A lone tryptophan, the only one in the chain, sits on a strand of today's site, which also takes in loops bearing serines, glycines and arginines. Our target is a peptidase S24/S26A/S26B/S26C domain-containing protein from Actinomycetota, and our binder has 93 residues, forming three helices and a short tail.

Here is the target: MGALDAVAARVAAGSTVEFRPRGSSMVPLIRSGDPVTVAPADPAALQVGDIVLARVAGTTYLHLVSAVDHPHRRVQISNNRGRVNGWTGHSRVYGICLTVAGRPRPRTAGKQRPP

And here is the starting binder: SREENRRELREALRFLRRELRRTRRLLRRYQRRQRRRRRRGPSPPEEESDEQSIKFLKGRFEDLKKSISEIVFALRNGIPLDAEYYILKFDAI

Backbone model:
Amino acid sequence: MGALDAVAARVAAGSTVEFRPRGSSMVPLIRSGDPVTVAPADPAALQVGDIVLARVAGTTYLHLVSAVDHPHRRVQISNNRGRVNGWTGHSRVYGICLTVAGRPRPRTAGKQRPP
Amino acid sequence: SREENRRELREALRFLRRELRRTRRLLRRYQRRQRRRRRRGPSPPEEESDEQSIKFLKGRFEDLKKSISEIVFALRNGIPLDAEYYILKFDAI
């Protein structure tokens, strides 16, 4: 999809962007049409569970960080339906999702929650 | 209904065919870039290698072809399928 490329260009240029993505690959974290806010990311500060705007092999995704590999300066990108998109370098992580539907995303990545 | 499912499958098919064309264009772009870079020397170490990207795109291309074939077969034979399953394999959001 090229739909996220324009947002990614704006965020890579330093803008914080609000938009309403269409799709269900991030349900229930993002529902189709939810307003989301994406701001420039510090890739060195990324944690598992962050939602990022990142490019993997030419496709821009708004998906989860499912793993981090800071020594090699890369993160693994996955949807919320169990599909891994792949690893991508820090230079290809453009943004981090700050809010969904007007609510801030909690930074709870790295904390274990018992079942 | 069967009519509603057929409509959903046709919509999924249009999406997957669009994705197949886009994946082919990306694959050819990365293959050309790889050939140019080999003539100029190796890429910087911090960049994702063209080999890794090409491998990913080839896999995505084959997965799209297989998915399209499954939907075409189902439409031809009146078999209902979960159209959303196919879309979610390739969605960026």
């Amino acid at each position: 999809m090229g739909a996220l490329d324009a947002v990614a260009a704006r965020v890579a240029a330093g803008s914080t962007v609000e938009f309403r993505p269409r799709g269900s690959s991030m349900v229930p974290l993002i529902r189709s049409g939810d307003p989301v806010t994406v701001a420039p990311a510090d890739p060195a500060a990324l944690q598992v569970g962050d939602i990022v705007l990142a490019r993997v092999a030419g496709t821009t995704y708004l998906h989860l960080v499912s793993a981090v590999d800071h020594p090699h300066r890369r993160v693994q990108i996955s949807n919320n339906r169990g599909r891994v998109n792949g690893w991508t370098g820090h230079s290809r992580v453009y943004g981090i999702c700050l809010t969904v539907a007007g609510r801030p995303r909690p930074r709870t990545a790295g904390k274990q929650r018992p079942p | 209904s069967r009519e509603e499912n057929r409509r959903e499958l046709r919509e999924a098919l249009r999406f997957l065919r669009r994705e197949l064309r886009r994946t082919r264009r990306l694959l050819r772009r990365y293959q050309r870039r790889q050939r140019r870079r080999r003539r100029r020397g190796p890429s910087p170490p911090e960049e994702e290698s063209d080999e890794q990207s090409i491998k990913f795109l080839k896999g995505r291309f084959e997965d799209l072809k297989k998915s399209i074939s499954e939907i075409v077969f189902a439409l031809r034979n009146g078999i209902p399928l979960d159209a959303e399953y196919y879309i979610l394999k390739f969605d960026a959001i």

Nobody has measured binding here, and every structure and outcome I describe is computed. Each round modifies the best design so far, which I call the parent.

## Round 1

We begin with glutamate in place of Ser49, serine in place of Leu88 and valine in place of Ile93. Ser49, on helix 2, has no regular partner. Leu88, on helix 3, rests against target Ser24, Ser25 and Arg81, and the terminal Ile93 against target Pro21, Met26 and Leu62.

The way I see it, this is a large predicted gain for binding, and it becomes the parent. Glu49 forms a salt bridge with target Arg92, Ser88's backbone bonds to target Asn79, and Val93 pairs its backbone with that of target Ser24 and Ser25. Smaller side chains may let the tail settle closer.

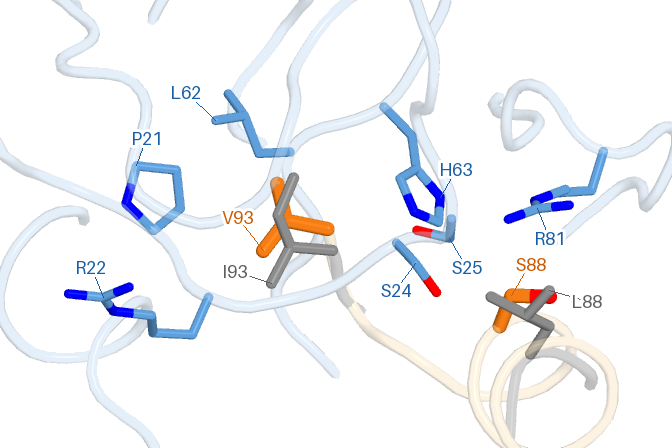
Valine in place of Ile93 and serine in place of Leu88, old side chains gray and new ones orange, with target Ser24, Ser25 and Leu62 in blue. These views use one predicted model apiece and draw its polar contacts as dashes; a bond that most other predictions lack is treated as absent in the text.

## Round 2

Next come methionine in place of Ser53, which grazes target Ala57, and serine in place of Phe56, which covers target Ala57 and Asn85.

Here's what the pair does to this binder: it sharply lowers predicted affinity. No reliable arrangement emerges, so contacts cannot tell us why.

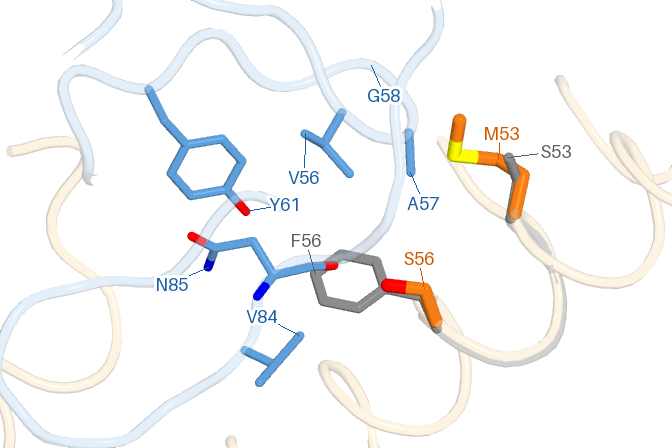
Serine in place of Phe56 and methionine in place of Ser53, overlaid on the parent's pose near target Ala57 and Asn85.

## Round 3

Now take glutamate in place of Pro45, aspartate in place of Ser53 and arginine in place of Leu57. Pro45 has no lasting contact, while Ser53 brushes target Ala57 and Leu57 leans on it.

Carrying these, the binder forms a modelled interaction far weaker than the parent's. Its placement is uncertain, though I suspect that charge suits the alanine's methyl group less than leucine does.

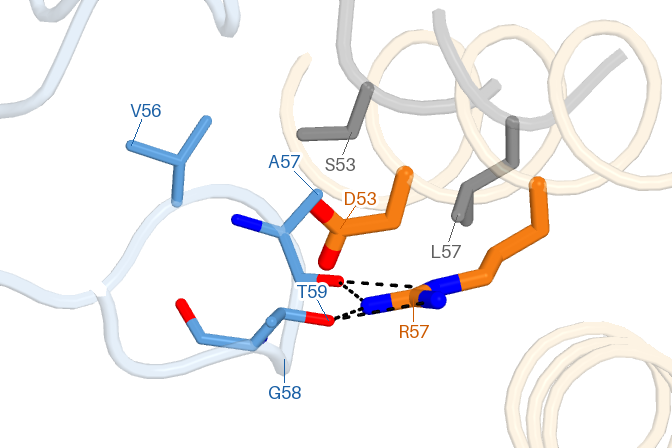
Arginine in place of Leu57 and aspartate in place of Ser53, beside target Ala57 and Thr59.

## Round 4

We try aspartate in place of Phe56 and proline in place of Ala92. Phe56 lies against target Ala57 and Asn85. Ala92, in the tail, touches target Tyr61 and bonds through its backbone to target Leu62 and His63.

I read this as a large gain for predicted binding, and we keep both. Asp56 meets target Gly86 and hydrogen-bonds to the backbone of that tryptophan, Trp87. Binder Gln52 now lies against Trp87 too, and binder Arg60 bonds to target Tyr61. Pro92 retains alanine's contacts, so any contribution may come from stiffening the tail.

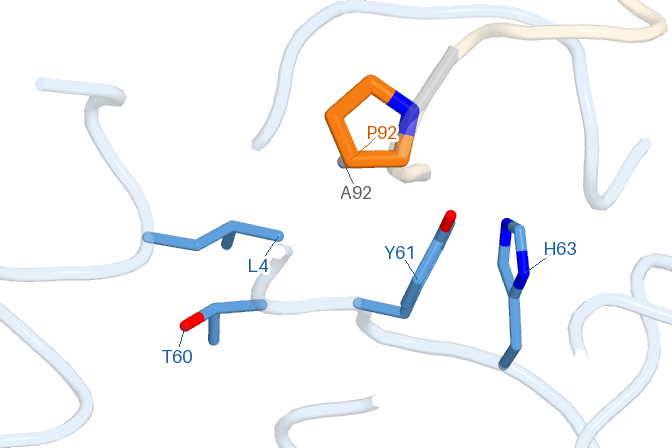
Proline in place of Ala92, beside target Tyr61 and His63.

## Round 5

Consider asparagine in place of both Asp56, which bonds to target Trp87, and Pro92, which touches target Tyr61.

Here's what that does: it lowers computed affinity. Asn92 adds a bond to the backbone of target Thr60, but Asn56 only skims its neighbors. The lost Trp87 bond or a looser tail could be responsible.

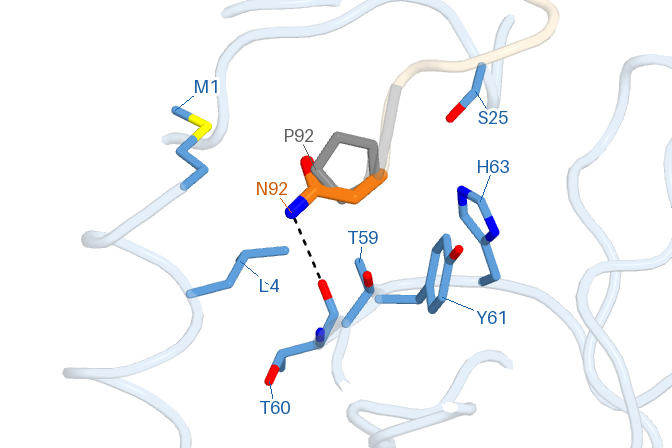
Asparagine in place of Pro92, near target Leu4, Thr60 and Tyr61.

## Round 6

Here we have alanine in place of Arg37, aspartate in place of Ser53 and leucine in place of Lys89. Arg37, on helix 1, is unengaged, Ser53 grazes target Ala57, and Lys89's backbone bonds to target Asn79.

With these, the predicted interaction roughly matches that of the parent, which stays. Leu89 reaches target Arg83. Asp53 pairs with target Arg92 as binder Glu49 lets go, apparently just trading salt bridges.

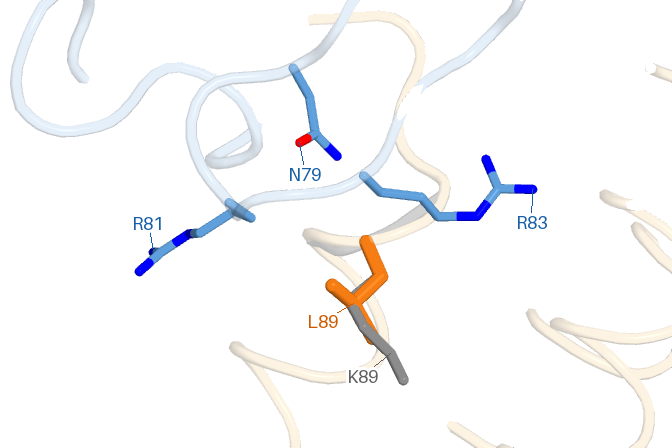
Leucine in place of Lys89, near target Asn79 and Arg83.

## Round 7

Next are histidine in place of Asp56, and isoleucine in place of both Pro92 and Val93. Asp56 bonds to target Trp87, Pro92 touches target Tyr61, and Val93 nestles among target Leu4, Pro21 and Leu62.

To my eye, this is a large loss for predicted binding. His56 turns to target Asn85. The isoleucines still make contact, but binder Lys89 and Asp91 lose bonds to target Asn79 and Ser24, respectively, perhaps because extra bulk displaces the tail.

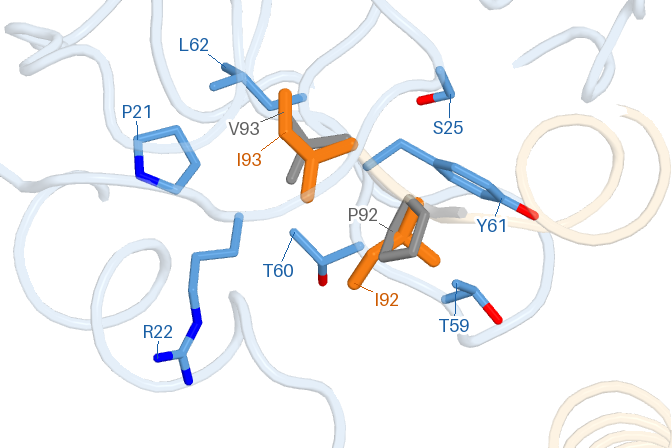
Isoleucine in place of Val93 and Pro92, near target Pro21, Tyr61 and Leu62.

## Round 8

Now try arginine in place of Leu57, which leans on target Ala57, and methionine in place of Arg60, which bonds to target Tyr61 near the like-charged target Arg83.

What does this do? It greatly lowers expected affinity. Arg57 bonds to target Thr59 and Tyr61, and Met60 rests on target Arg83. Those contacts look reasonable and leave the loss unexplained.

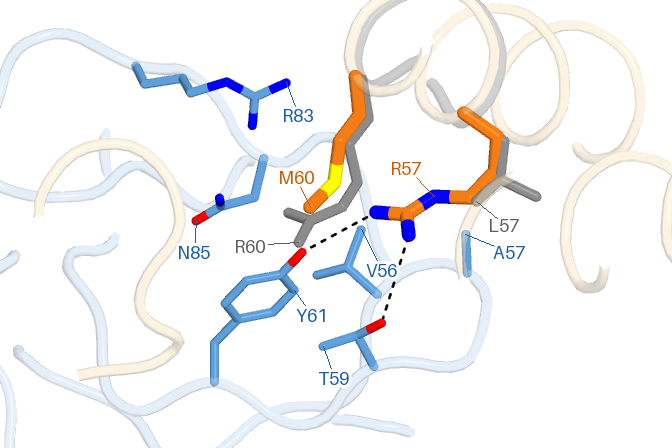
Arginine in place of Leu57 and methionine in place of Arg60, near target Ala57, Tyr61 and Arg83.

## Round 9

We turn to valine in place of Leu26, which sits on target Gly58, and alanine in place of Phe90, which lies against target Arg83.

So modified, the binder is predicted to hold far more weakly than the parent, with no dependable placement. Trimming hydrophobic side chains on helices 1 and 3 may undermine the interface or the fold.

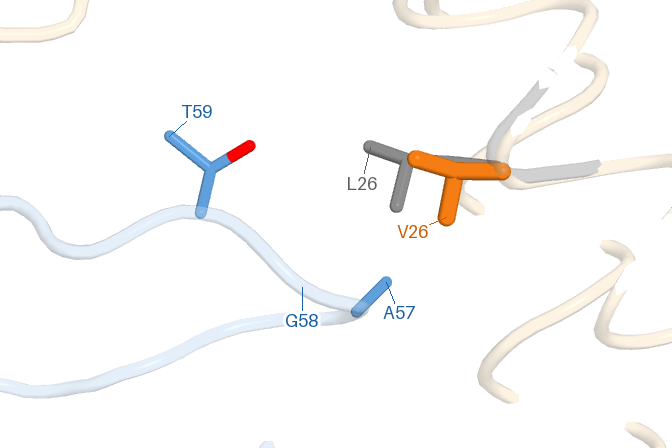
Valine in place of Leu26, overlaid on the parent's pose near target Gly58.

## Round 10

Take asparagine in place of Asp56, lysine in place of Arg60 and valine in place of Ser88. The originals hydrogen-bond to target Trp87, Tyr61 and Arg81, respectively.

As I see it, this is a large predicted loss. Val88 still touches target Ser24 and Arg81, but all those bonds disappear. Similar size evidently does not guarantee similar hydrogen bonding.

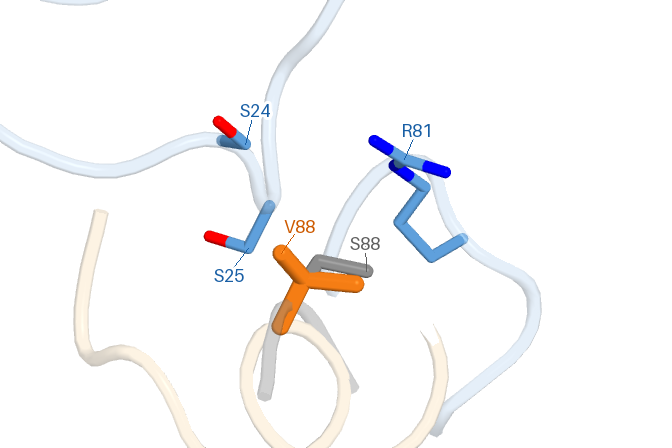
Valine in place of Ser88, beside target Ser24 and Arg81.

## Round 11

Now come valine in place of Leu26, methionine in place of Ser53 and tryptophan in place of Val93. Leu26 meets target Gly58, Ser53 brushes target Ala57, and Val93 sits among target Leu4, Pro21 and Leu62.

Here's what they do: predicted affinity falls steeply. There is no trustworthy pose. Tryptophan may overfill valine's niche, but both companions have appeared in earlier losses.

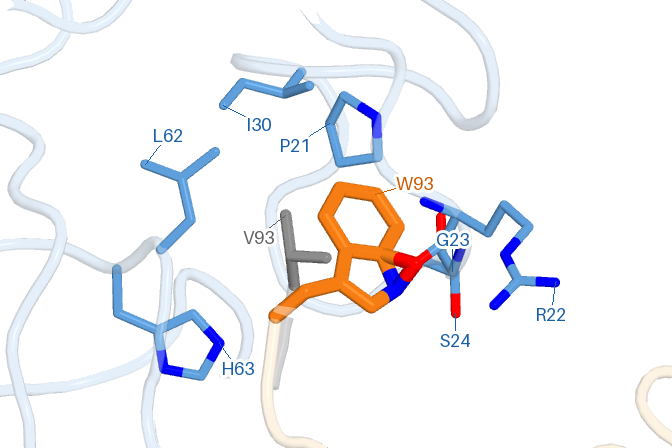
Tryptophan in place of Val93, near target Pro21 and Leu62.

## Round 12

We put tyrosine in place of both Glu49 and Gly59, and aspartate in place of Tyr85. Glu49 pairs with target Arg92, Gly59 skims target Arg83, and Tyr85 has no consistent partner.

Carrying these, the binder has a weaker modelled interaction than the parent. Tyr49 moves to target His72 and Arg74, Tyr59 finds nothing steady, and Asp85 pairs with target Arg81. That may not repay losing the Arg92 bridge and binder Phe90's contact with target Arg83.

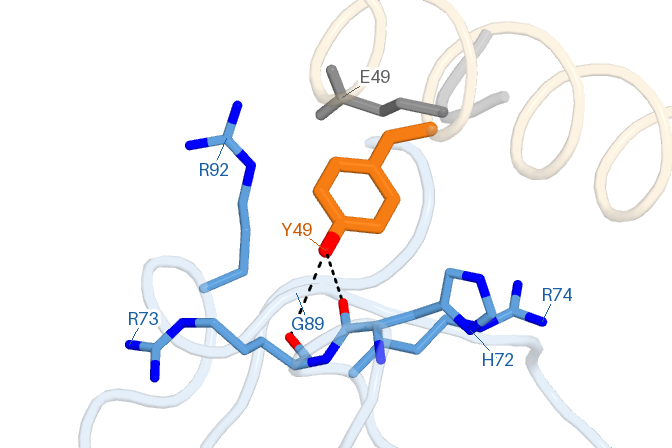
Tyrosine in place of Glu49, near target His72, Arg74 and Arg92.

## Round 13

Consider methionine in place of Arg60, leucine in place of Lys89 and glutamate in place of Asp91. Arg60 bonds to target Tyr61 near target Arg83, Lys89 to target Asn79, and Asp91 to target Ser24, Ser25 and His63.

I count this a predicted gain, and it becomes the parent. Met60 makes only glancing contact, Leu89 adds packing and a backbone bond to target Arg83, and Glu91 reaches target Gly23. Removing positive charge near Arg83 plausibly helps. Met60's presence here also casts suspicion on Arg57 in round 8.

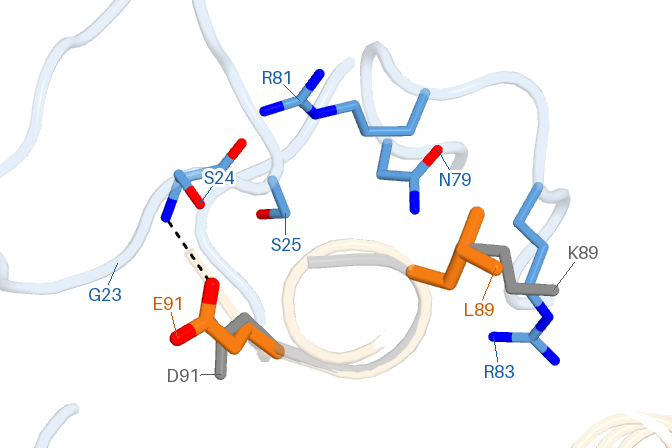
Glutamate in place of Asp91 and leucine in place of Lys89, near target Gly23, Ser24 and Arg83.

## Round 14

Next we have phenylalanine in place of Asp56 and aspartate in place of Ser88, whose bonding partners are target Trp87 and Arg81.

Here's what the pair does: it leaves computed affinity about unchanged, and the parent stays. The binder shifts, with Phe56 against target Ala57, Tyr61, Arg83 and Asn85, and Asp88 salt-bridged to target Arg22. These may offset the contacts that binder Gln52 and Leu57 give up.

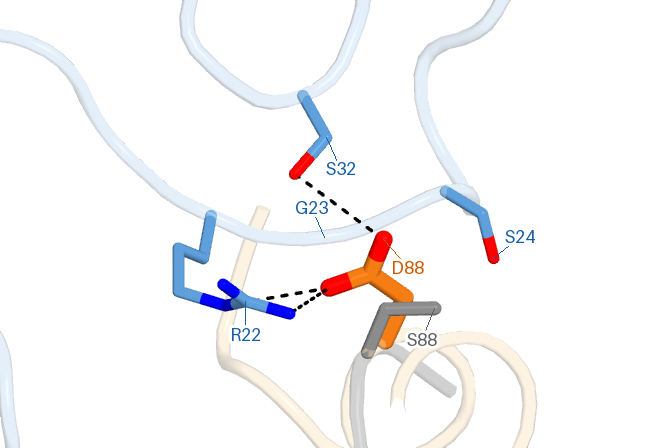
Aspartate in place of Ser88 near target Arg22 and Ser32, with the old binder laid onto the new pose.

## Round 15

Try asparagine in place of Glu48, tyrosine in place of Leu57 and threonine in place of Val93. Glu48 grazes target His72, Leu57 meets target Ala57, and Val93 occupies its hydrophobic niche.

With these, the expected interaction is far weaker than the parent's, and the pose is unresolved. A hydroxyl in that niche, or a bulky ring against the alanine, might be to blame.

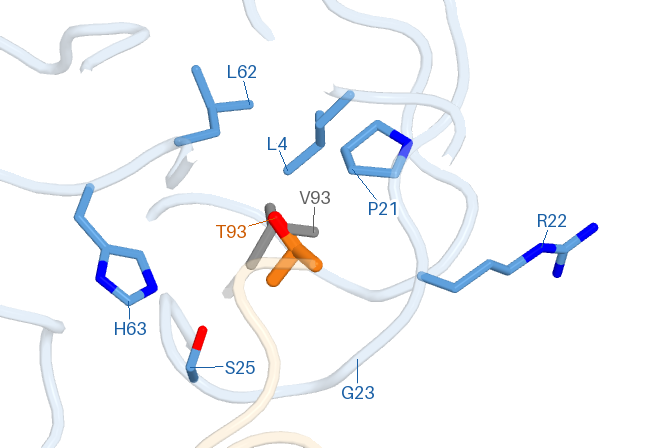
Threonine in place of Val93, near target Leu4, Pro21 and Leu62.

## Round 16

Now it's aspartate in place of Phe90, which lies on target Arg83, and methionine in place of Glu91, which bonds to the backbone of target Ser24.

The way I see it, predicted binding suffers a large loss. Without a credible pose, I can only suggest that the ring's packing or the carboxylate's bond is missed.

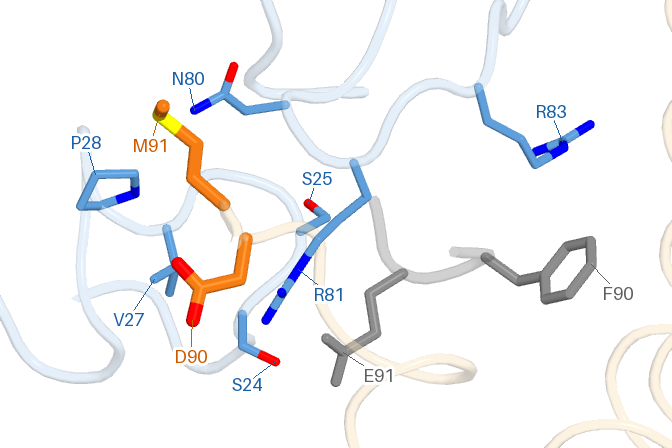
Methionine in place of Glu91 and aspartate in place of Phe90, overlaid on the parent's pose near target Ser24 and Arg83.

## Round 17

We revisit asparagine in place of Asp56, the partner of target Trp87, with isoleucine in place of Val93, beside target Leu4, Pro21 and Leu62.

Here's the effect: modelled affinity drops. Ile93 additionally reaches target Met26 and Ile30, but Asn56 again misses the Trp87 bond. Aspartate's charged oxygens are probably better acceptors there.

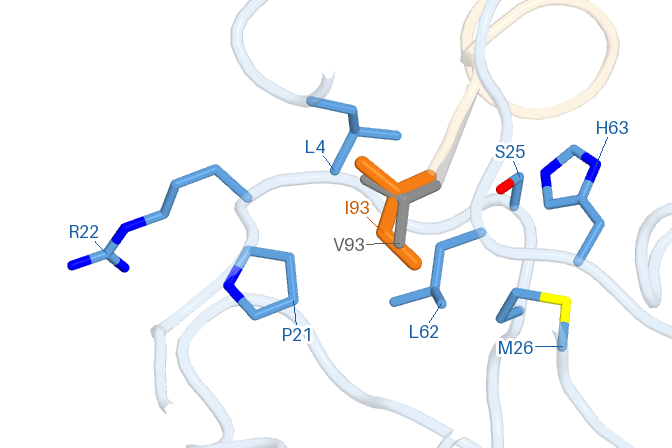
Isoleucine in place of Val93, near target Pro21, Met26 and Leu62.

## Round 18

Along helix 2, take aspartate in place of Gln52, alanine in place of Leu57 and tryptophan in place of Asp63. Gln52 engages target Arg74 and Trp87, Leu57 touches target Ala57, and Asp63 pairs with target Arg83.

Carrying these, the binder is predicted to interact far more weakly than the parent. No convincing pose appears, perhaps because the helix loses support all along its length.

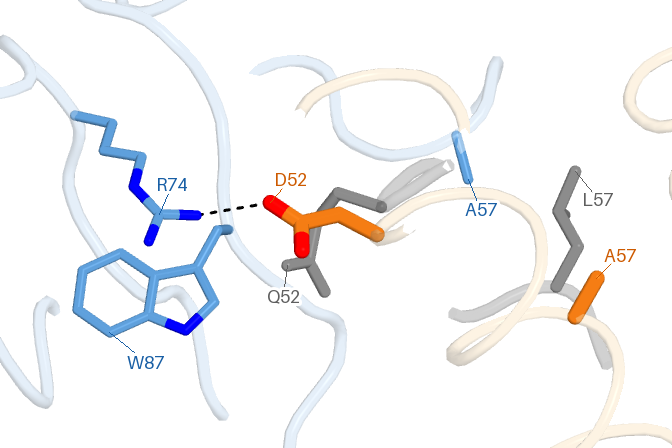
Aspartate in place of Gln52 and alanine in place of Leu57, near target Ala57, Arg74 and Trp87.

## Round 19

Here are tryptophan in place of Leu26, methionine in place of Gln52 and glycine in place of Asp63. Leu26 skims the target's Gly58 loop, Gln52 bonds to target Arg74, and Asp63 bridges to target Arg83.

I see a large predicted loss. Trp26 rests on target Gly58 and Met52 on target Arg74 and Trp87, but Gln52's bond and the salt bridge vanish, as does binder Tyr30's bond to target Gly58. Packing seems a poor replacement for them, and glycine may also loosen the helix.

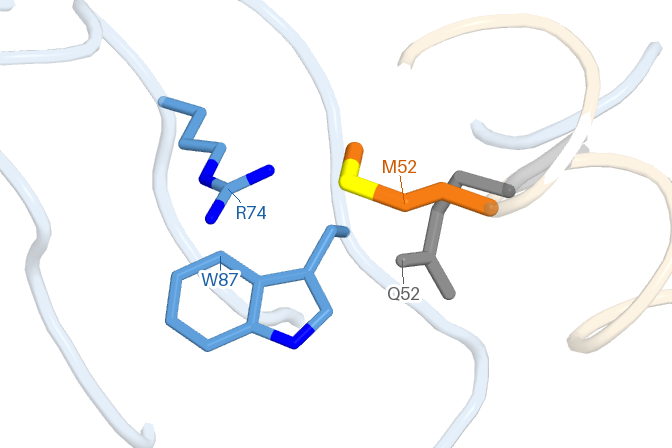
Methionine in place of Gln52, beside target Arg74 and Trp87.

## What the predictions favor

The best design is round 13's, which also carries the substitutions of rounds 1 and 4 and is predicted to bind far better than the start.

Here is its sequence: SREENRRELREALRFLRRELRRTRRLLRRYQRRQRRRRRRGPSPPEEEEDEQSIKDLKGMFEDLKKSISEIVFALRNGIPLDAEYYISLFEPV

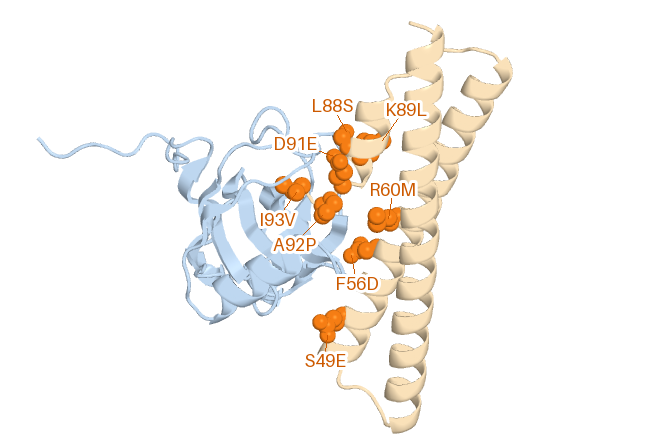
The whole final complex, with the target pale blue, the binder pale orange and side chains that differ from the start as orange spheres.

Substitutions always arrive together here, so individual preferences are inferences. The predictions favor a compact tail whose backbone bonds to target Ser24, Ser25, Leu62 and His63, with a carboxylate at binder position 91, proline at 92 and valine at 93. Just upstream, they favor small, polar Ser88, then hydrophobic Leu89 and Phe90 against target Arg83.

On the binder's helix 2, they favor acidic Glu49 and Asp63 facing target arginines, Gln52 and Asp56 hydrogen-bonding around the tryptophan, and a neutral residue at 60. Phenylalanine at 56 does comparably alongside Asp88, in a shifted pose. Binder Leu57, Tyr30 and Arg22 hold the target's stretch from Ala57 to Thr59.

In the binder, they argue against asparagine at 56, a larger or polar residue at 93, and giving up Leu57, Asp63 or Phe90.